# Designing a nanobody against Sphingomonas PhoU

The surface this nanobody covered was mostly helical, a mixture of acidic, polar and hydrophobic side chains with a few loop residues alongside. It belonged to the phosphate transport system regulatory protein PhoU from Sphingomonas.

Target sequence: MTDDPLLLRLGQELDYARRMLDAMGDDLCSDPAVVMRHETALQTVDIAGQMLGHIATVIRSSRREEAVELIGMGDLKARLTRRSLG

Starting nanobody: QVQLVETGGGLVQPGGSLRLSCAASGFDFSDYGMGWARQVPGKGLEWVSYIRSGGRAVYQDSVKGRFTISRDNAKSTVYLQMNSLKPEDTAVYYCATSIFDPPSLTTSTSWGQGTQVTVSS

The predicted pose of the binder on its target:
Amino acid sequence: MTDDPLLLRLGQELDYARRMLDAMGDDLCSDPAVVMRHETALQTVDIAGQMLGHIATVIRSSRREEAVELIGMGDLKARLTRRSLG
Amino acid sequence: QVQLVETGGGLVQPGGSLRLSCAASGFDFSDYGMGWARQVPGKGLEWVSYIRSGGRAVYQDSVKGRFTISRDNAKSTVYLQMNSLKPEDTAVYYCATSIFDPPSLTTSTSWGQGTQVTVSS
Repeated sequence: MTDDPLLLRLGQELDYARRMLDAMGDDLCSDPAVVMRHETALQTVDIAGQMLGHIATVIRSSRREEAVELIGMGDLKARLTRRSLG
Repeated sequence: QVQLVETGGGLVQPGGSLRLSCAASGFDFSDYGMGWARQVPGKGLEWVSYIRSGGRAVYQDSVKGRFTISRDNAKSTVYLQMNSLKPEDTAVYYCATSIFDPPSLTTSTSWGQGTQVTVSS
């Protein structure tokens, strides 16, 4: 893990946001009528939460390029390994 | 390419059991929720059960207590255990997932080819 206290705190805030989304998803998922009408919204919640968790892991890592390579979410990994900002 | 392949359907008597499997490929299975839907003769398509990426499951009222959805992320497979089957459960059962693309904010739903379940004496 990194020594940088700000990066550690940023990672924690991302984990809080992920947990909030997960709690919202569980609440929505407890009602089958909501699932039947809004499945795509539930999937968006799942995907967003997983993205936040992966990003939090990368931010806290002392070896961030290696942490990115371990991401199982292939589209996110691809976007994080692009060099196109420069 | 997203692919979903259902297996495990068949003919059973009322009160019997079947276990459906859906093998998934072409996406990062563990990050996505998965669902089962069915096409009942004389009715439209209806959701049966859904399992979140974290494993939380939900069921349509008519199958609650009789059906169990589960997932095995190591095998990229979702299951539907169907117990105490009734003639009303006769349908083609589909595995489904919705792929969300964050840069474009678009969603596409992928379906398997379906597997027939027939409950008849």

All structures were generated by a model, and effects on binding were predicted from them, not measured. Residues were numbered sequentially along each chain, not by an antibody scheme. Each design was made from, and compared with, the best so far, called the working design.

1. Y50R replaced a CDR2 tyrosine that lay against the target's Val35, Glu39 and Leu42 and hydrogen-bonded to its Asp46. The mutation was predicted to be neutral and was not kept. Arginine stayed against Val35 and Leu42, formed salt bridges with Glu39 and Asp46, and hydrogen-bonded to the target's Gln43. The cost of stripping water from these charges may have offset their attraction.

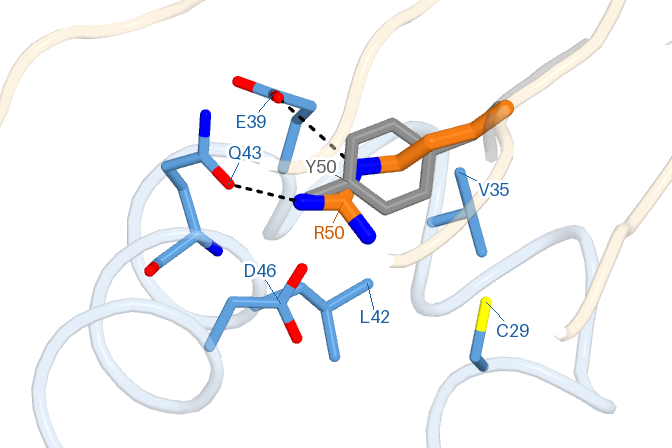
Y50R is shown near Val35, Glu39, Gln43 and Asp46, with the old side chain gray, the new one orange and target residues blue. The close-ups each come from a single predicted structure, whose polar contacts are dashed; some don't hold up in repeat predictions, and the text doesn't count them.

2. In Y32F/G33E/R52T, the tyrosine had touched the target's Gln43 and Ile47, the glycine backbone had bonded to Gln43, and the arginine had formed salt bridges with Asp22, Asp26 and Asp46. By the model, this design was far less likely to bind. It could not be placed reliably on PhoU. Removing a positive charge while adding a negative one near those aspartates was a plausible cause.

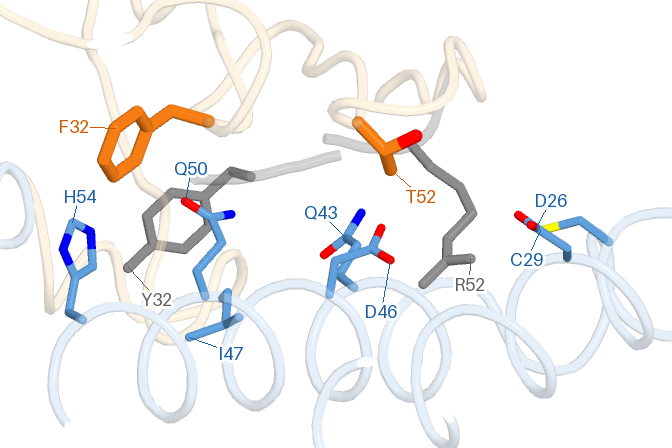
R52T and Y32F are shown with the target's Asp26, Gln43, Asp46 and Ile47.

3. G33H/Y50Q/R52K altered the glycine beside the target's Gln43, the tyrosine over its Val35 and Leu42, and the arginine among its aspartates. The prediction was strongly deleterious, with no dependable binding geometry. Lysine preserved the charge but perhaps not arginine's hydrogen-bonding reach, and histidine may have been too bulky. These effects could not be separated.

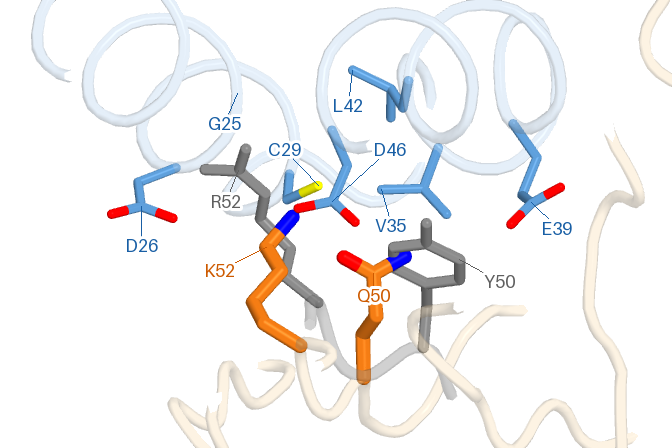
R52K and Y50Q appear beside the target's Asp26, Val35, Glu39 and Asp46.

4. Y32E put an acid in place of the CDR1 ring resting on the target's Gln43 and Ile47. It was predicted to be neutral. Glutamate only grazed those residues, while the binder's Asp31 traded packing against the target's Gln50 for a backbone hydrogen bond. The ring apparently contributed little that was essential.

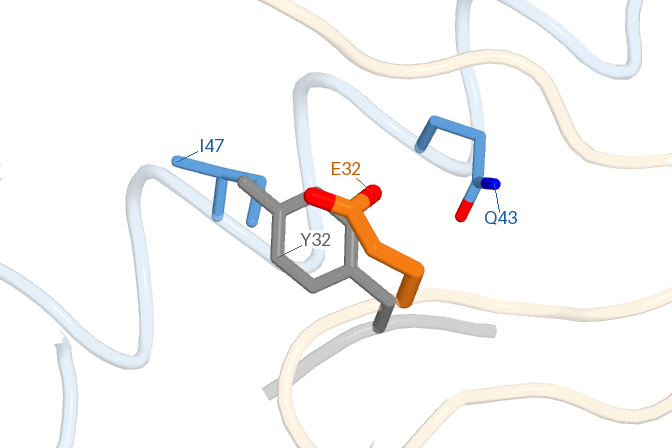
Y32E is shown with the target's Gln43 and Ile47.

5. V58Y/S98N/P102Q changed a valine touching the target's Cys29, Pro32 and Val35, a serine bonded through its backbone to Gln43, and a proline against Met51. The model found binding about as likely as before. The binder's Tyr58, Asn98 and Gln102 hydrogen-bonded to the target's Asp26, Glu39 and Arg79, respectively. Lost packing, including that of the binder's Tyr50 against the target's Leu42, may have cancelled those gains.

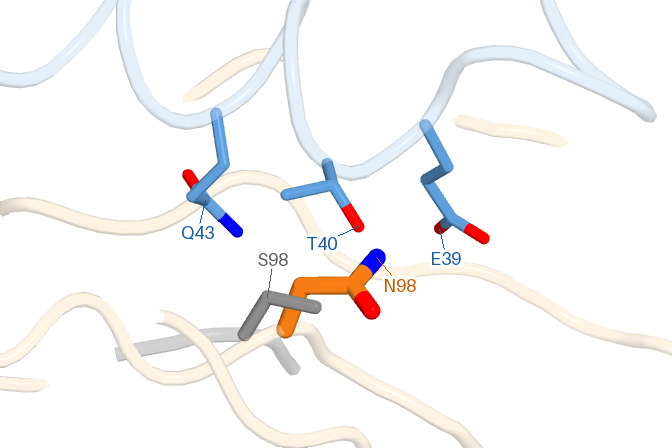
S98N appears with the target's Glu39, Thr40 and Gln43.

6. Y32F/P103G removed the hydroxyl from the ring beside the target's Gln43 and Ile47, and replaced a CDR3 proline lying against its Arg79. The predicted effect was neutral. Phenylalanine retained the ring's contacts, whereas glycine made no lasting contact, suggesting that neither the hydroxyl nor the proline mattered much.

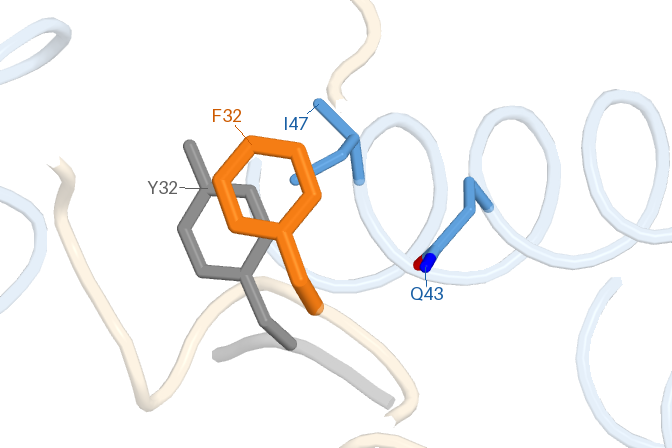
Y32F is drawn beside the target's Gln43 and Ile47.

7. D28A/R52Q/S98G changed an aspartate contacting the target's Gly72, Met73 and Gly74, the arginine at its aspartate cluster, and the serine at its Gln43. This design was less likely to bind, by the model, and its position on PhoU was uncertain. Uncharged glutamine could not have replaced arginine's salt bridges, although the other mutations may also have contributed.

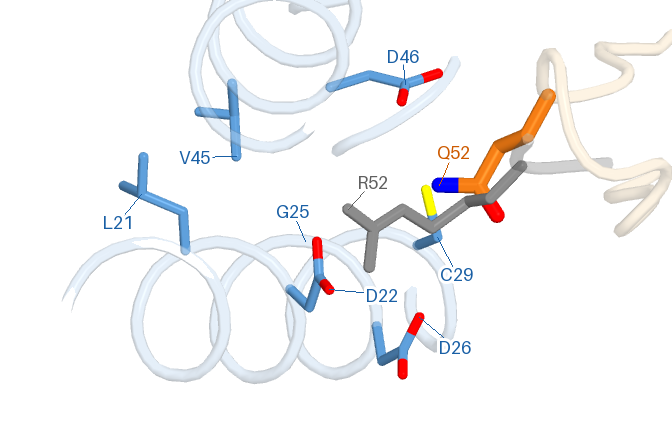
R52Q is shown among the target's Asp22, Asp26, Cys29 and Asp46.

8. Y32R substituted a positive side chain for the tyrosine on the target's Gln43 and Ile47. The prediction came out neutral. Arginine leaned on Ile47 alone. With either charge tolerated, this position seemed to demand no particular chemistry.

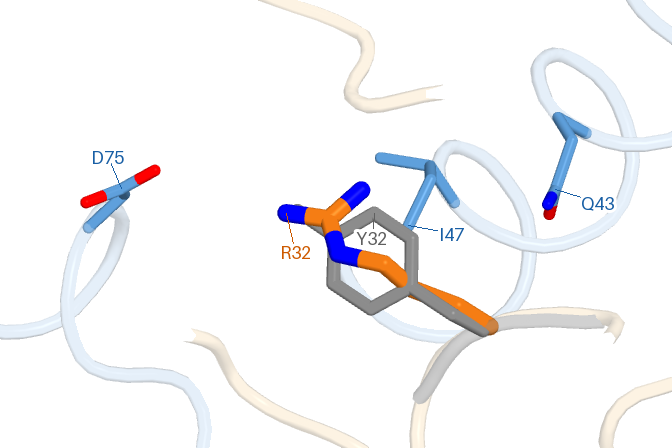
Y32R appears with the target's Gln43, Ile47 and Asp75.

9. R52E reversed the charge of the CDR2 arginine that paired with the target's Asp22, Asp26 and Asp46 and lay along its Gly25 and Cys29. It was predicted to be deleterious, and no trustworthy complex emerged. This mutation isolated the importance of the binder's Arg52, and repulsion between glutamate and the acidic patch was the likely explanation.

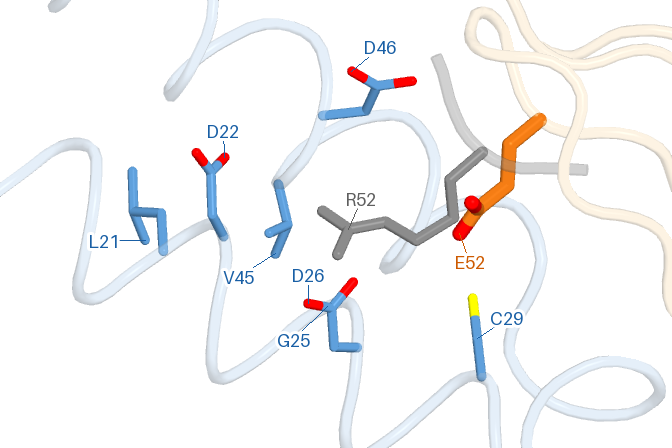
R52E is shown with the target's Asp22, Gly25, Asp26 and Asp46.

10. D28L/R52Y/F100M replaced the aspartate by the target's Gly72 and Met73, the arginine in the acidic patch, and a CDR3 phenylalanine on the target's Thr44 and Ile47. The model judged binding less likely and settled on no clear arrangement. Tyrosine probably could not compensate for the missing charge, though its share of the loss was unknown.

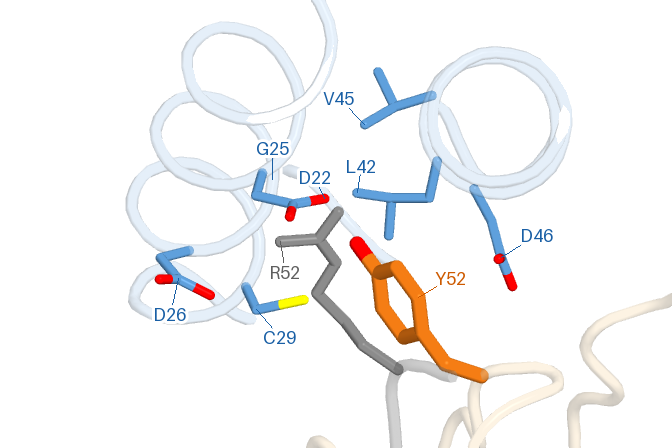
R52Y is drawn among the target's Asp22, Asp26, Cys29 and Asp46.

11. S53L/Y59R changed a CDR2 serine whose backbone bonded to the target's Asp46 and a tyrosine that just brushed its Pro32. Together they were predicted to be neutral, so the starting nanobody remained the working design. Leucine rested against the target's Asp46 and Gln50, perhaps making up for the lost hydrogen bond, while arginine stayed as peripheral as tyrosine had been.

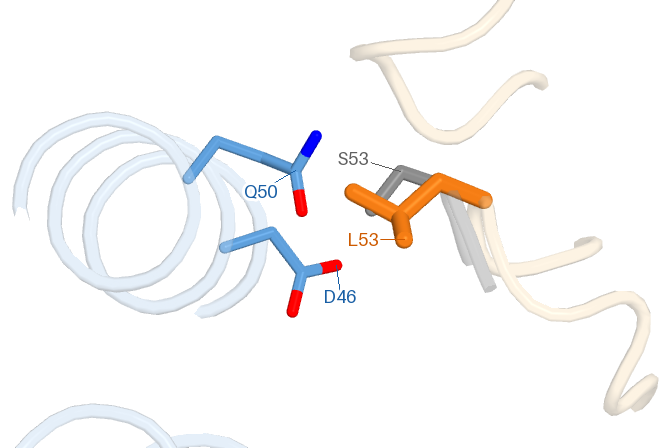
S53L appears beside the target's Asp46 and Gln50.

12. V58T exchanged a methyl group for a hydroxyl on the residue nestled against the target's Cys29, Pro32 and Val35. It was predicted to be strongly beneficial, and this became the working design. Threonine kept those contacts and added a hydrogen bond to the Cys29 backbone. Supplying that bond with almost no change in shape probably explained the gain, even though the binder's Tyr50 lost its bond to the target's Asp46, and Arg52 its salt bridge to the target's Asp22.

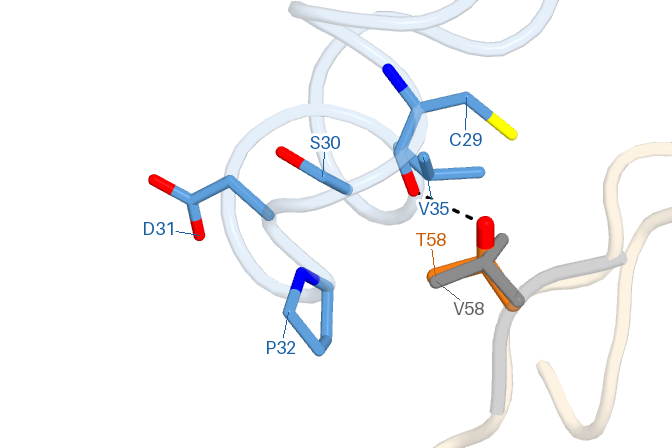
V58T is shown with the target's Cys29, Pro32 and Val35.

13. I99F/F100I swapped neighbours in CDR3, where isoleucine had no consistent contact and phenylalanine touched the target's Thr44 and Ile47. By the model, the result was more likely to bind, and both mutations joined V58T in the working design. The binder's Ile100 fitted against the target's Thr40, Gln43, Thr44 and Ile47, while Phe99 scarcely reached Ile47. The binder's Arg52 also regained its salt bridge to the target's Asp22. A branched side chain may have suited this helix better, but neither mutation was tested alone.

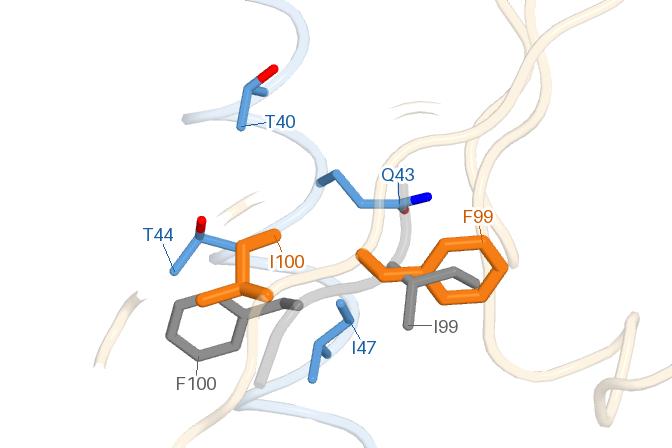
F100I and I99F appear with the target's Thr40, Gln43, Thr44 and Ile47.

14. D31N/Y50R/P103E involved every CDR. The aspartate had contacted the target's Gln50, His54 and Met73, the tyrosine its Val35, Glu39, Leu42 and Gln43, and the proline its Arg79. The combination was predicted to be beneficial and was carried forward. Asparagine added a hydrogen bond to the target's Gly72 backbone, arginine formed salt bridges with its Glu39 and Asp46, and glutamate paired with its Arg82. Better charge matching was a likely reason. Since Y50R alone had been neutral earlier, the gain may have depended on its partners or on the changed working design.

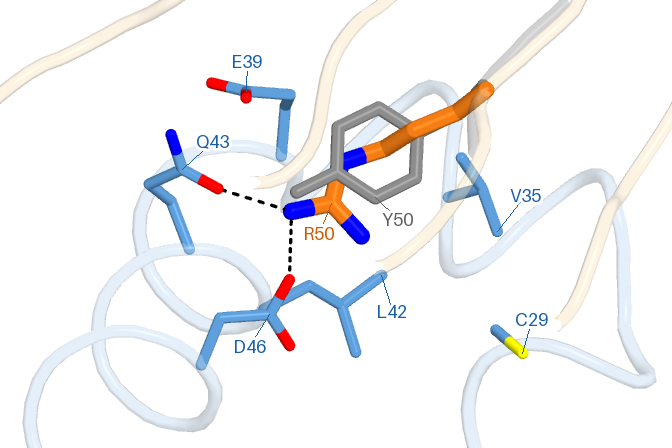
Y50R is drawn with the target's Val35, Glu39, Leu42, Gln43 and Asp46.

15. F99R/T107D introduced charges where phenylalanine had skimmed the target's Ile47 and threonine had rested on its Thr40. Binding became far less likely in the model. Arginine paired with the target's Asp75 and aspartate still touched Thr40, but the binder's Asn31 exchanged its bonds to the target's His54 and Gly72 for bonds to Gln50. That rearrangement, or an acid placed against Thr40 and near the target's Glu39, may have outweighed the new salt bridge.

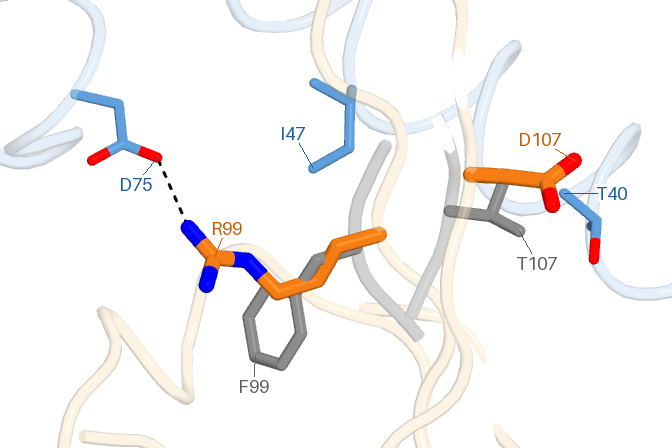
T107D and F99R are shown with the target's Thr40, Ile47 and Asp75.

16. G33N added a side chain to the CDR1 glycine whose backbone bonded to the target's Gln43 and Asp46. The mutation was predicted to be strongly deleterious. Asparagine touched and hydrogen-bonded to both residues, yet the binder's Asn31 lost contact with the target's His54 and Met73, and the binder's Arg50 lost its bond to Gln43. The added bulk probably displaced its neighbours.

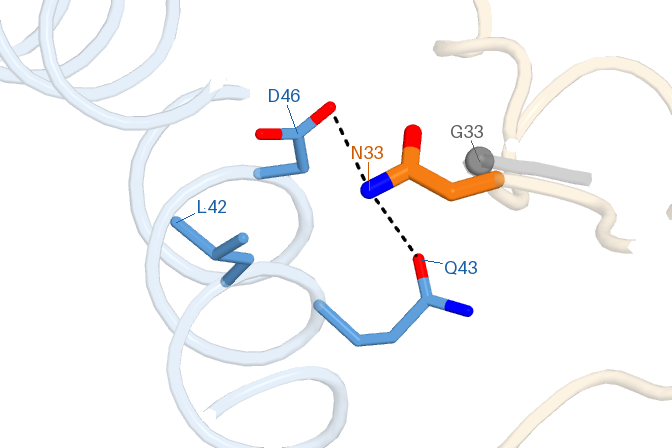
G33N appears beside the target's Leu42, Gln43 and Asp46.

17. G33P/R52G replaced that same glycine at the target's Gln43 and Asp46, along with the arginine bridging its Asp22, Asp26 and Asp46. The model made this design far less likely to bind and gave it no credible placement. Proline lacked a backbone hydrogen to donate and glycine had no side chain for salt bridges, so either could have undermined the interface.

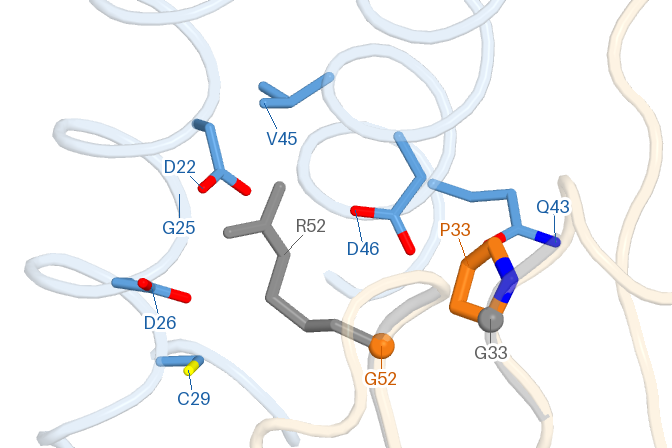
R52G and G33P are laid onto the earlier design's pose, with the target's Asp22, Asp26, Gln43 and Asp46.

The best design overall carried D31N/Y50R/V58T/I99F/F100I/P103E. By the model, it was far more likely to bind than the starting nanobody, and its interface was predicted with confidence.

Final nanobody: QVQLVETGGGLVQPGGSLRLSCAASGFDFSNYGMGWARQVPGKGLEWVSRIRSGGRATYQDSVKGRFTISRDNAKSTVYLQMNSLKPEDTAVYYCATSFIDPESLTTSTSWGQGTQVTVSS

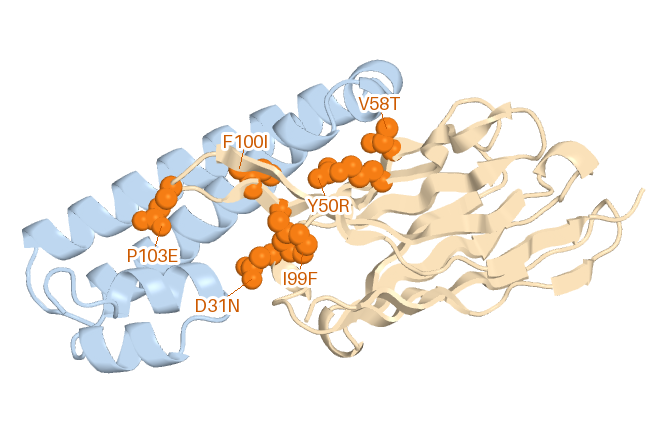
The final complex is shown with the target pale blue, the binder pale orange and the side chains that differ from the start as orange spheres.

The predictions favored a binder that met PhoU's acidic helical face with arginines in CDR2. Arg52 engaged the target's Asp22, Asp26 and Asp46, supported by the unchanged Arg56 at Asp26 and by Arg50 at the target's Glu39 and Asp46, where tyrosine also served. They favored glycine at binder position 33, with its backbone close to the helix, and threonine at 58, which combined compact packing with a bond to the target's Cys29 backbone.

Other preferences emerged only in combination: isoleucine at binder position 100 beside phenylalanine at 99, asparagine at 31 facing the target's His54 and Gly72, and glutamate at 103 facing its Arg82. Binder position 32 accepted aromatic, acidic and basic side chains alike.

The changes to avoid, according to the predictions, were replacing the binder's Arg52, enlarging its Gly33, and introducing F99R/T107D together. Extra hydrogen bonds or salt bridges did not guarantee a gain, and the clearest predicted benefit came from adding a hydrogen bond while preserving a shape that already fitted.